The target is the molybdopterin synthase sulfur carrier subunit from a Gemmatimonadota bacterium.

Target sequence: MSNRSSVTVVVPSSLRELTGGRTRLQLQARSVEEVLAQIRESEPLLAGRLFADGGEVRGFINVFVDGTEIRHLEPACRELRSGAVVTIVPSVAGG

Starting antibody Fv, with heavy (HC) and light (LC) chains each numbered sequentially: VH: QVHLEESGGGLVKPGGSLRLSCVASGFTFSKYEMSWIRQAPGKGLEWLSYINQYDRSKSNADSMKGRFTISRDNARSSLYLQVHSLRVEDTAVYYCARPLETDYDYESALGHWGQGTLVTVSS VL: QSALTQPPSASGTPGQRVTISCSGSSSNIGLDDVHWYQQLPGTAPKLLIYSDNKRPSGVPDRFSGSRSGTSASLAISGLRSEDEADYYCAADDLIKDIFVFGTGTKVTVL

Backbone model:
Amino acid sequence: MSNRSSVTVVVPSSLRELTGGRTRLQLQARSVEEVLAQIRESEPLLAGRLFADGGEVRGFINVFVDGTEIRHLEPACRELRSGAVVTIVPSVAGG
Amino acid sequence: QVHLEESGGGLVKPGGSLRLSCVASGFTFSKYEMSWIRQAPGKGLEWLSYINQYDRSKSNADSMKGRFTISRDNARSSLYLQVHSLRVEDTAVYYCARPLETDYDYESALGHWGQGTLVTVSS
Amino acid sequence: QSALTQPPSASGTPGQRVTISCSGSSSNIGLDDVHWYQQLPGTAPKLLIYSDNKRPSGVPDRFSGSRSGTSASLAISGLRSEDEADYYCAADDLIKDIFVFGTGTKVTVL
């Protein structure tokens, strides 16, 4: 029954060519998982950088929700409310 | 024309509180993120906080140290900064600012600034 | 958390070219765009350059910017006395989730 929320996805400027030059994407999603699924569907070039063949986020990609890395969030805290910001950051160690 | 006008500054004793206001005109306030920046006398610019269209905020925790609260009232086209437990080091000109455009590519690209309001914290 | 580092001052004579460096990190300038602000004495800052090298309407083309790696540069060509001001770079830090200004550079026209 949850309504989708208005979510901003921040893409680093180093990856902007993969989104047609945008560093911010506006999505409607209920959770971080739904944001990632929508990116996989609607942003194929970015998705190729973010996801492994099995569909999981690559280990050198960090995803933050309002400044907190999602691997440190409890599953119940992955629900999003309107105005939430999801930031995608490649690991500097990977590069 | 875009106009931002800060008010609410003045002389206050250490430990006091102030509510700074920024009244906006010439644009649709509810479509824009808004920021507070301060500048101590003779010093550089310091970003304090922003608040987006959905009342979600981000703050420089090192600068604000839990003593400042950003808020907005879209019906009044107004941005606020509530400042508590003031200290001498909070003496500064406080500016509100708006991004150049509505898209988020440049939330730090602050295209419009108010004139600032001076807060002086002194015994 | 560190501010972006700028030289404290720069100077030139009218007509000369002055450059101002801005040094950041892999979490800010290395990941996101750089903006520049001009602050004339006694006034509020004014956006001078955004998104590394773009000029807002009304900013003359003698101001230009660039970004490479974790650093950025502002150039003022054809220096004029009205360019005497403080200049600040700025960027988002995408890892610390904050916005940062540079330490500022005072440009003096000799």

All structures and binding outcomes here come from computation, not measurement.

## Variant 1

With HC N52T and HC Y104I in place, predicted binding is weaker than for the parent, the best design so far. In the parent, HC Asn52 hydrogen-bonds to the backbone of target Gly83, and HC Tyr104 rests against target Gln26. The shorter, branched replacements may not reach these partners, but the variant cannot be placed reliably.

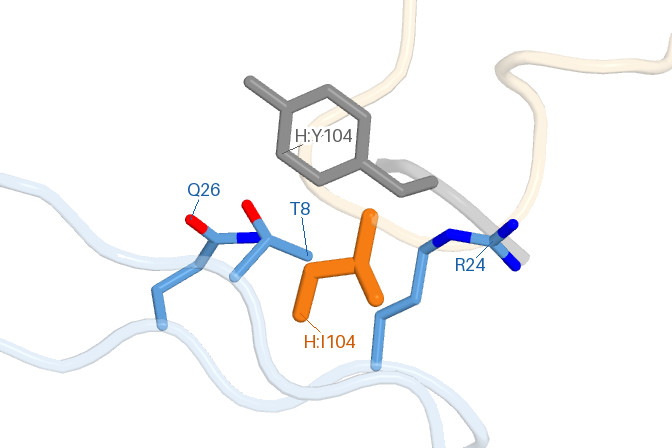
HC Y104I is shown with the old side chain gray, the new one orange, and target Thr8, Arg24 and Gln26 blue. These views use one predicted model apiece and draw its polar contacts as dashes; some don't hold up in repeat predictions, and the text doesn't count them.

## Variant 2

It would seem that LC L31I and LC D32K leave predicted affinity far lower. LC Leu31 touches target Pro12 and shares a backbone hydrogen bond with target Ser13, while LC Asp32 forms a salt bridge with target Arg24. No dependable pose emerges. Lysine plausibly repels the arginine, although the isoleucine may also contribute.

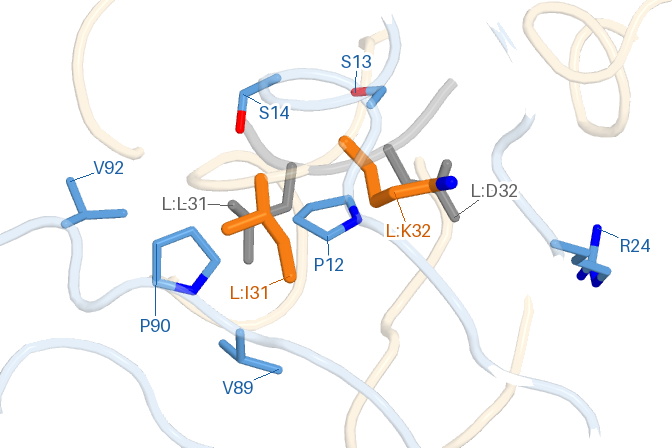
LC L31I and D32K appear with target Pro12, Ser13, Arg24 and Val89.

## Variant 3

For the LC D33Q variant, the modelled interface binds worse. LC Asp33 pairs with target Arg16, and neutral glutamine cannot form that salt bridge. This probably explains the loss, though the new geometry is uncertain.

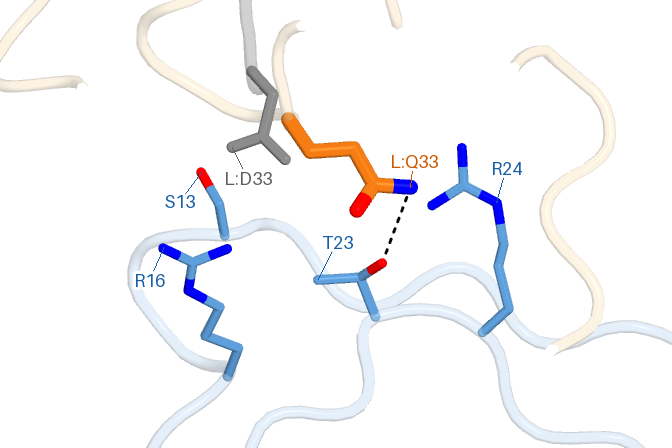
LC D33Q appears with target Ser13, Arg16, Thr23 and Arg24.

## Variant 4

With HC Y54W and HC K58T in place, predicted binding is stronger, and this variant becomes the parent. In CDR-H2, tryptophan covers target Ser6, Ser82 and Gly83 as tyrosine does, perhaps more fully with its larger ring. Neither residue at HC position 58 makes a lasting contact, but the two effects cannot be separated.

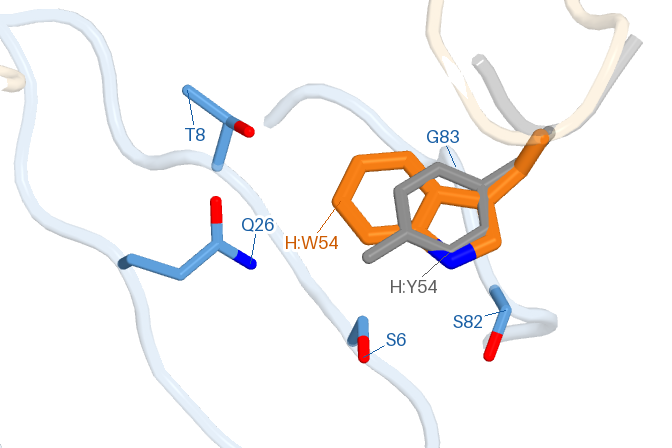
HC Y54W appears with target Ser6, Ser82 and Gly83.

## Variant 5

Together, HC R56K, LC L31R and LC L94K seem to leave computed affinity far lower. In the parent, HC Arg56 forms a salt bridge with target Asp66 and touches Gly83, while the two LC leucines cover target Val10, Pro12 and Val89. Charged side chains probably suit this nonpolar patch poorly, but there is no trustworthy pose to confirm it.

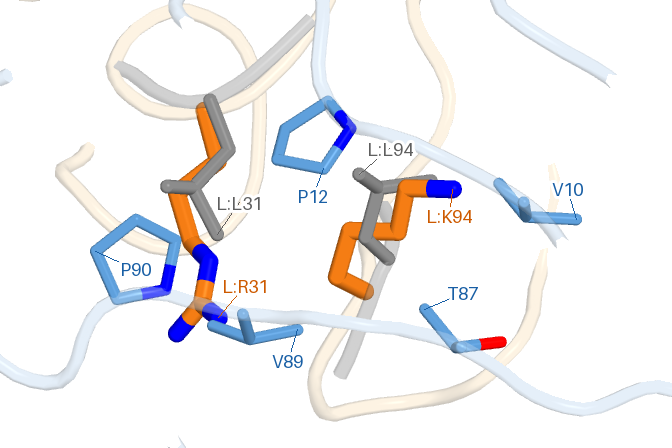
LC L94K and L31R are laid onto the parent's pose beside target Val10, Pro12 and Val89.

## Variant 6

For the variant with HC N52D and LC S26G, the interface is predicted to bind worse. The antibody sits differently, and HC Asp52 lacks the asparagine's hydrogen bond to target Gly83, possibly because aspartate has no side-chain donor. LC position 26 makes no persistent contact before or after.

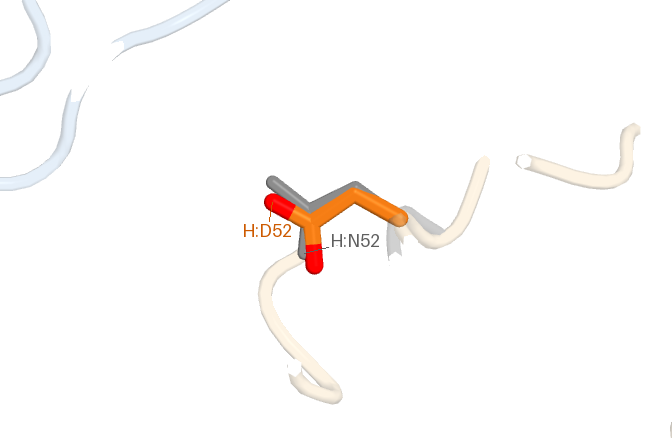
HC N52D is shown with the parent laid onto the new pose and no target residue close enough to draw.

## Variant 7

With HC E33Y in place, modelled binding is weaker than for the parent. HC Glu33 in CDR-H1 has no regular target partner, and the variant's placement is uncertain, so the contacts do not explain the loss.

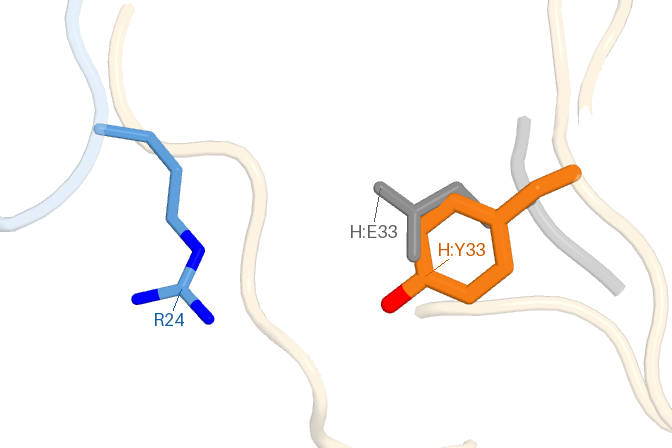
HC E33Y appears with target Arg24.

## Variant 8

It would seem that HC E33R, HC E107S and LC D97M leave predicted affinity higher, and all three are kept. In CDR-L3, LC Asp97 has no lasting contact, whereas methionine lies against target Asp66, Gly67 and Val85. A flexible nonpolar chain plausibly suits this spot better than a second acid. Neither HC position engages the target before or after, though both could contribute. LC Arg67 also comes near the like-charged target Arg16.

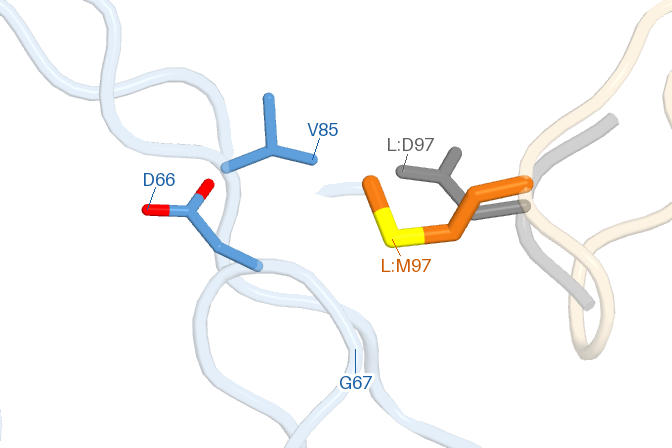
LC D97M appears with target Asp66, Gly67 and Val85.

## Variant 9

For the HC D55S variant, the modelled interface binds about as well, and the parent stays. Neither side chain at this CDR-H2 position holds a target contact, consistent with the neutral result.

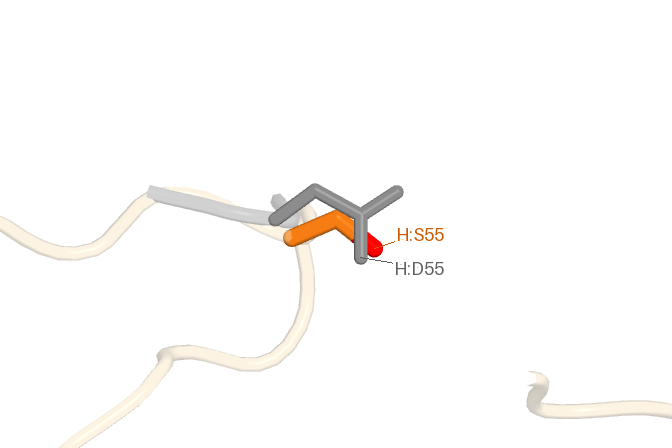
HC D55S is shown with no target residue close enough to draw.

## Variant 10

With HC T58D and LC F99Y in place, predicted binding is about the same, so the parent is retained. HC Thr58 only grazes target Asp66, and aspartate loses that touch. LC Met97 also loses contact with target Asp66, while neither ring at LC position 99 engages the target.

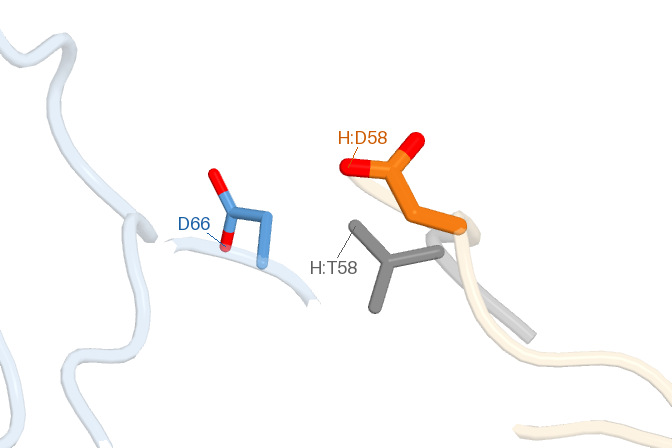
HC T58D appears with target Asp66.

## Variant 11

LC D92S appears to leave computed affinity higher, giving a new parent. LC Asp92 forms a salt bridge with target Arg24, whereas serine has no stable partner. Elsewhere, HC Tyr106 gains packing against target Val85. One inference is that giving up the bridge lets CDR-H3 settle more favorably.

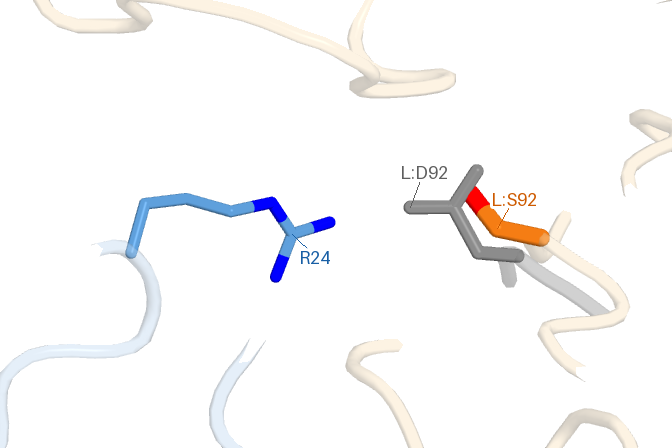
LC D92S appears with target Arg24.

## Variant 12

For the HC Y106E variant, the predicted interface binds far worse. HC Tyr106 leans on target Val85 and hydrogen-bonds through its backbone to target Arg24. Glutamate merely brushes that arginine, despite their opposite charges. A new hydrogen bond from LC Asp33 to target Ser13 apparently cannot compensate.

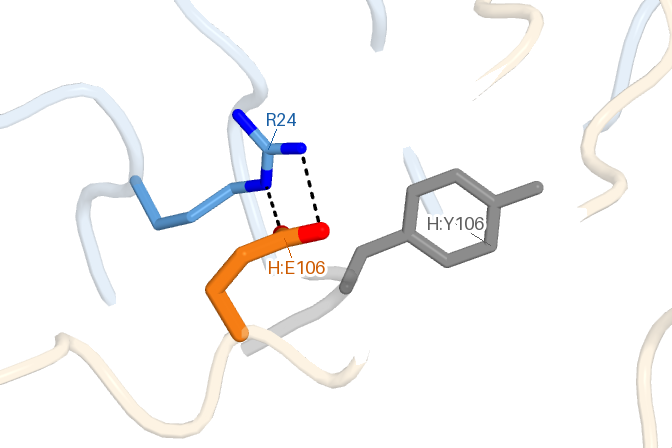
HC Y106E appears with target Arg24, the parent laid onto the new pose.

## Variant 13

With HC W54Y and HC D105N in place, expected binding is far weaker. HC Tyr54 keeps the tryptophan's packing partners and adds a hydrogen bond to target Ser6. HC Asn105 loses the aspartate's hydrogen bond to target Thr8 and rests against target Arg24 instead. The smaller ring, the lost bond or both may be responsible.

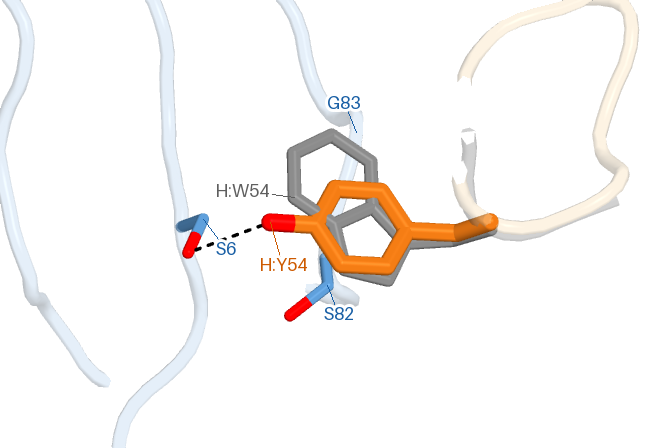
HC W54Y appears with target Ser6, Ser82 and Gly83.

## Variant 14

It would seem that HC T58D and HC T102V leave predicted affinity higher, and both are carried forward. HC position 58 loses its faint touch on target Asp66, HC position 102 has no steady partner either way, and LC Leu31 loses its packing on target Pro12. These contacts do not explain the gain. The neutral result of variant 10, which also carries HC T58D, points toward the valine without isolating it.

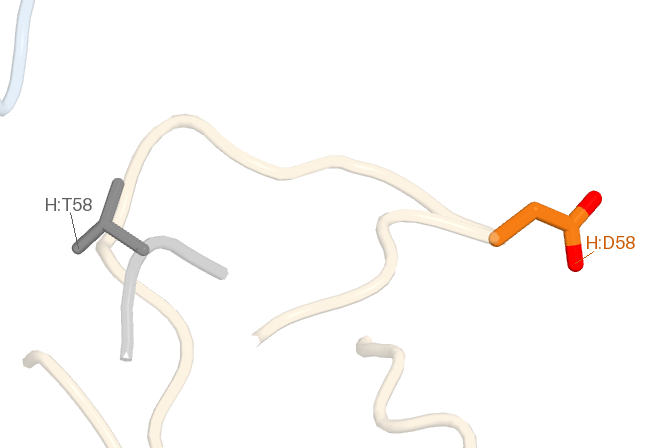
HC T58D is shown with the parent laid onto the new pose and no target residue in range.

## Variant 15

For the LC D33Y variant, the modelled interface binds far worse. Tyrosine trades the salt bridge with target Arg16 for packing against target Thr23, and LC Leu31 regains target Pro12. As with glutamine in variant 3, the missing negative charge is the likely cause.

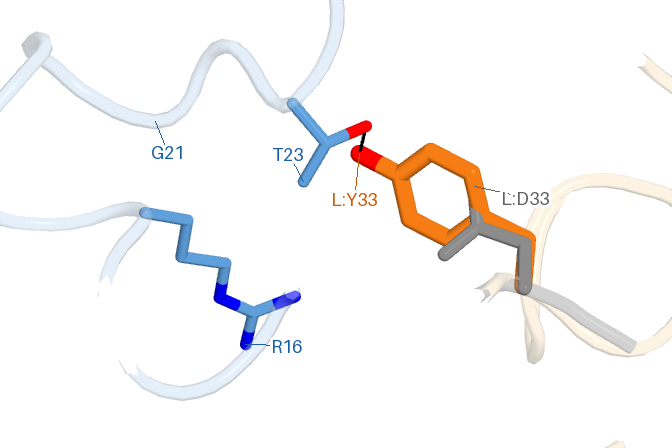
LC D33Y appears with target Arg16, Gly21 and Thr23.

## Variant 16

With HC D105Q and LC D52V in place, predicted binding is far weaker. In the parent, HC Asp105 hydrogen-bonds to target Thr8 and, through its backbone, to target Arg24, while LC Asp52 skims target Arg16. Removing two acids near these arginines may be costly, but the variant has no reliable pose.

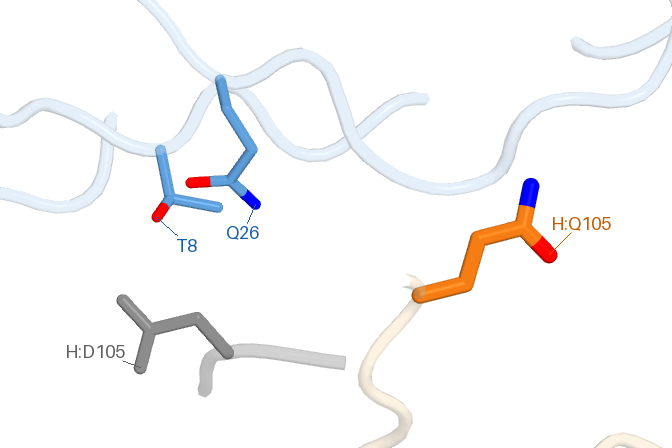
HC D105Q is laid onto the parent's pose beside target Thr8 and Gln26.

## The final design

The best design overall is variant 14: VH: QVHLEESGGGLVKPGGSLRLSCVASGFTFSKYRMSWIRQAPGKGLEWLSYINQWDRSDSNADSMKGRFTISRDNARSSLYLQVHSLRVEDTAVYYCARPLEVDYDYSSALGHWGQGTLVTVSS VL: QSALTQPPSASGTPGQRVTISCSGSSSNIGLDDVHWYQQLPGTAPKLLIYSDNKRPSGVPDRFSGSRSGTSASLAISGLRSEDEADYYCAASDLIKMIFVFGTGTKVTVL

Relative to the start, it carries HC E33R, Y54W, K58D, T102V and E107S, with LC D92S and D97M. Its predicted binding is far better, and its interface is modelled with moderate confidence.

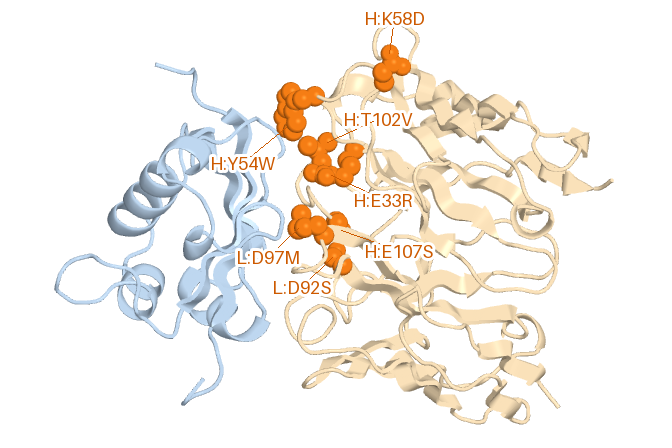
The final complex shows the target in pale blue and the binder in pale orange, with side chains that differ from the start as orange spheres.

## What this target wants

The predictions favor acids at LC positions 32 and 33, facing target Arg24 and Arg16, with the clearest evidence for LC Asp33. They also favor nonpolar packing: LC Leu31 on target Val89, LC Leu94 on target Val10 and Thr87, and LC Met97 on target Asp66, Gly67 and Val85. LC Ile95 meets target Phe64 but is untested.

On the heavy chain, the models favor aromatic rings, with HC Trp54 over target Ser6, Ser82 and Gly83 and HC Tyr106 on target Val85, alongside HC Asp105 bonded to target Thr8. Of these, only HC Tyr106 is tested alone.

The predictions argue against positive charges on the nonpolar patch, neutralizing LC Asp33 or HC Asp105, and replacing HC Tyr106 with an acid. Yet not every salt bridge is worth keeping: at LC position 92, serine is predicted to serve better than an aspartate paired with target Arg24.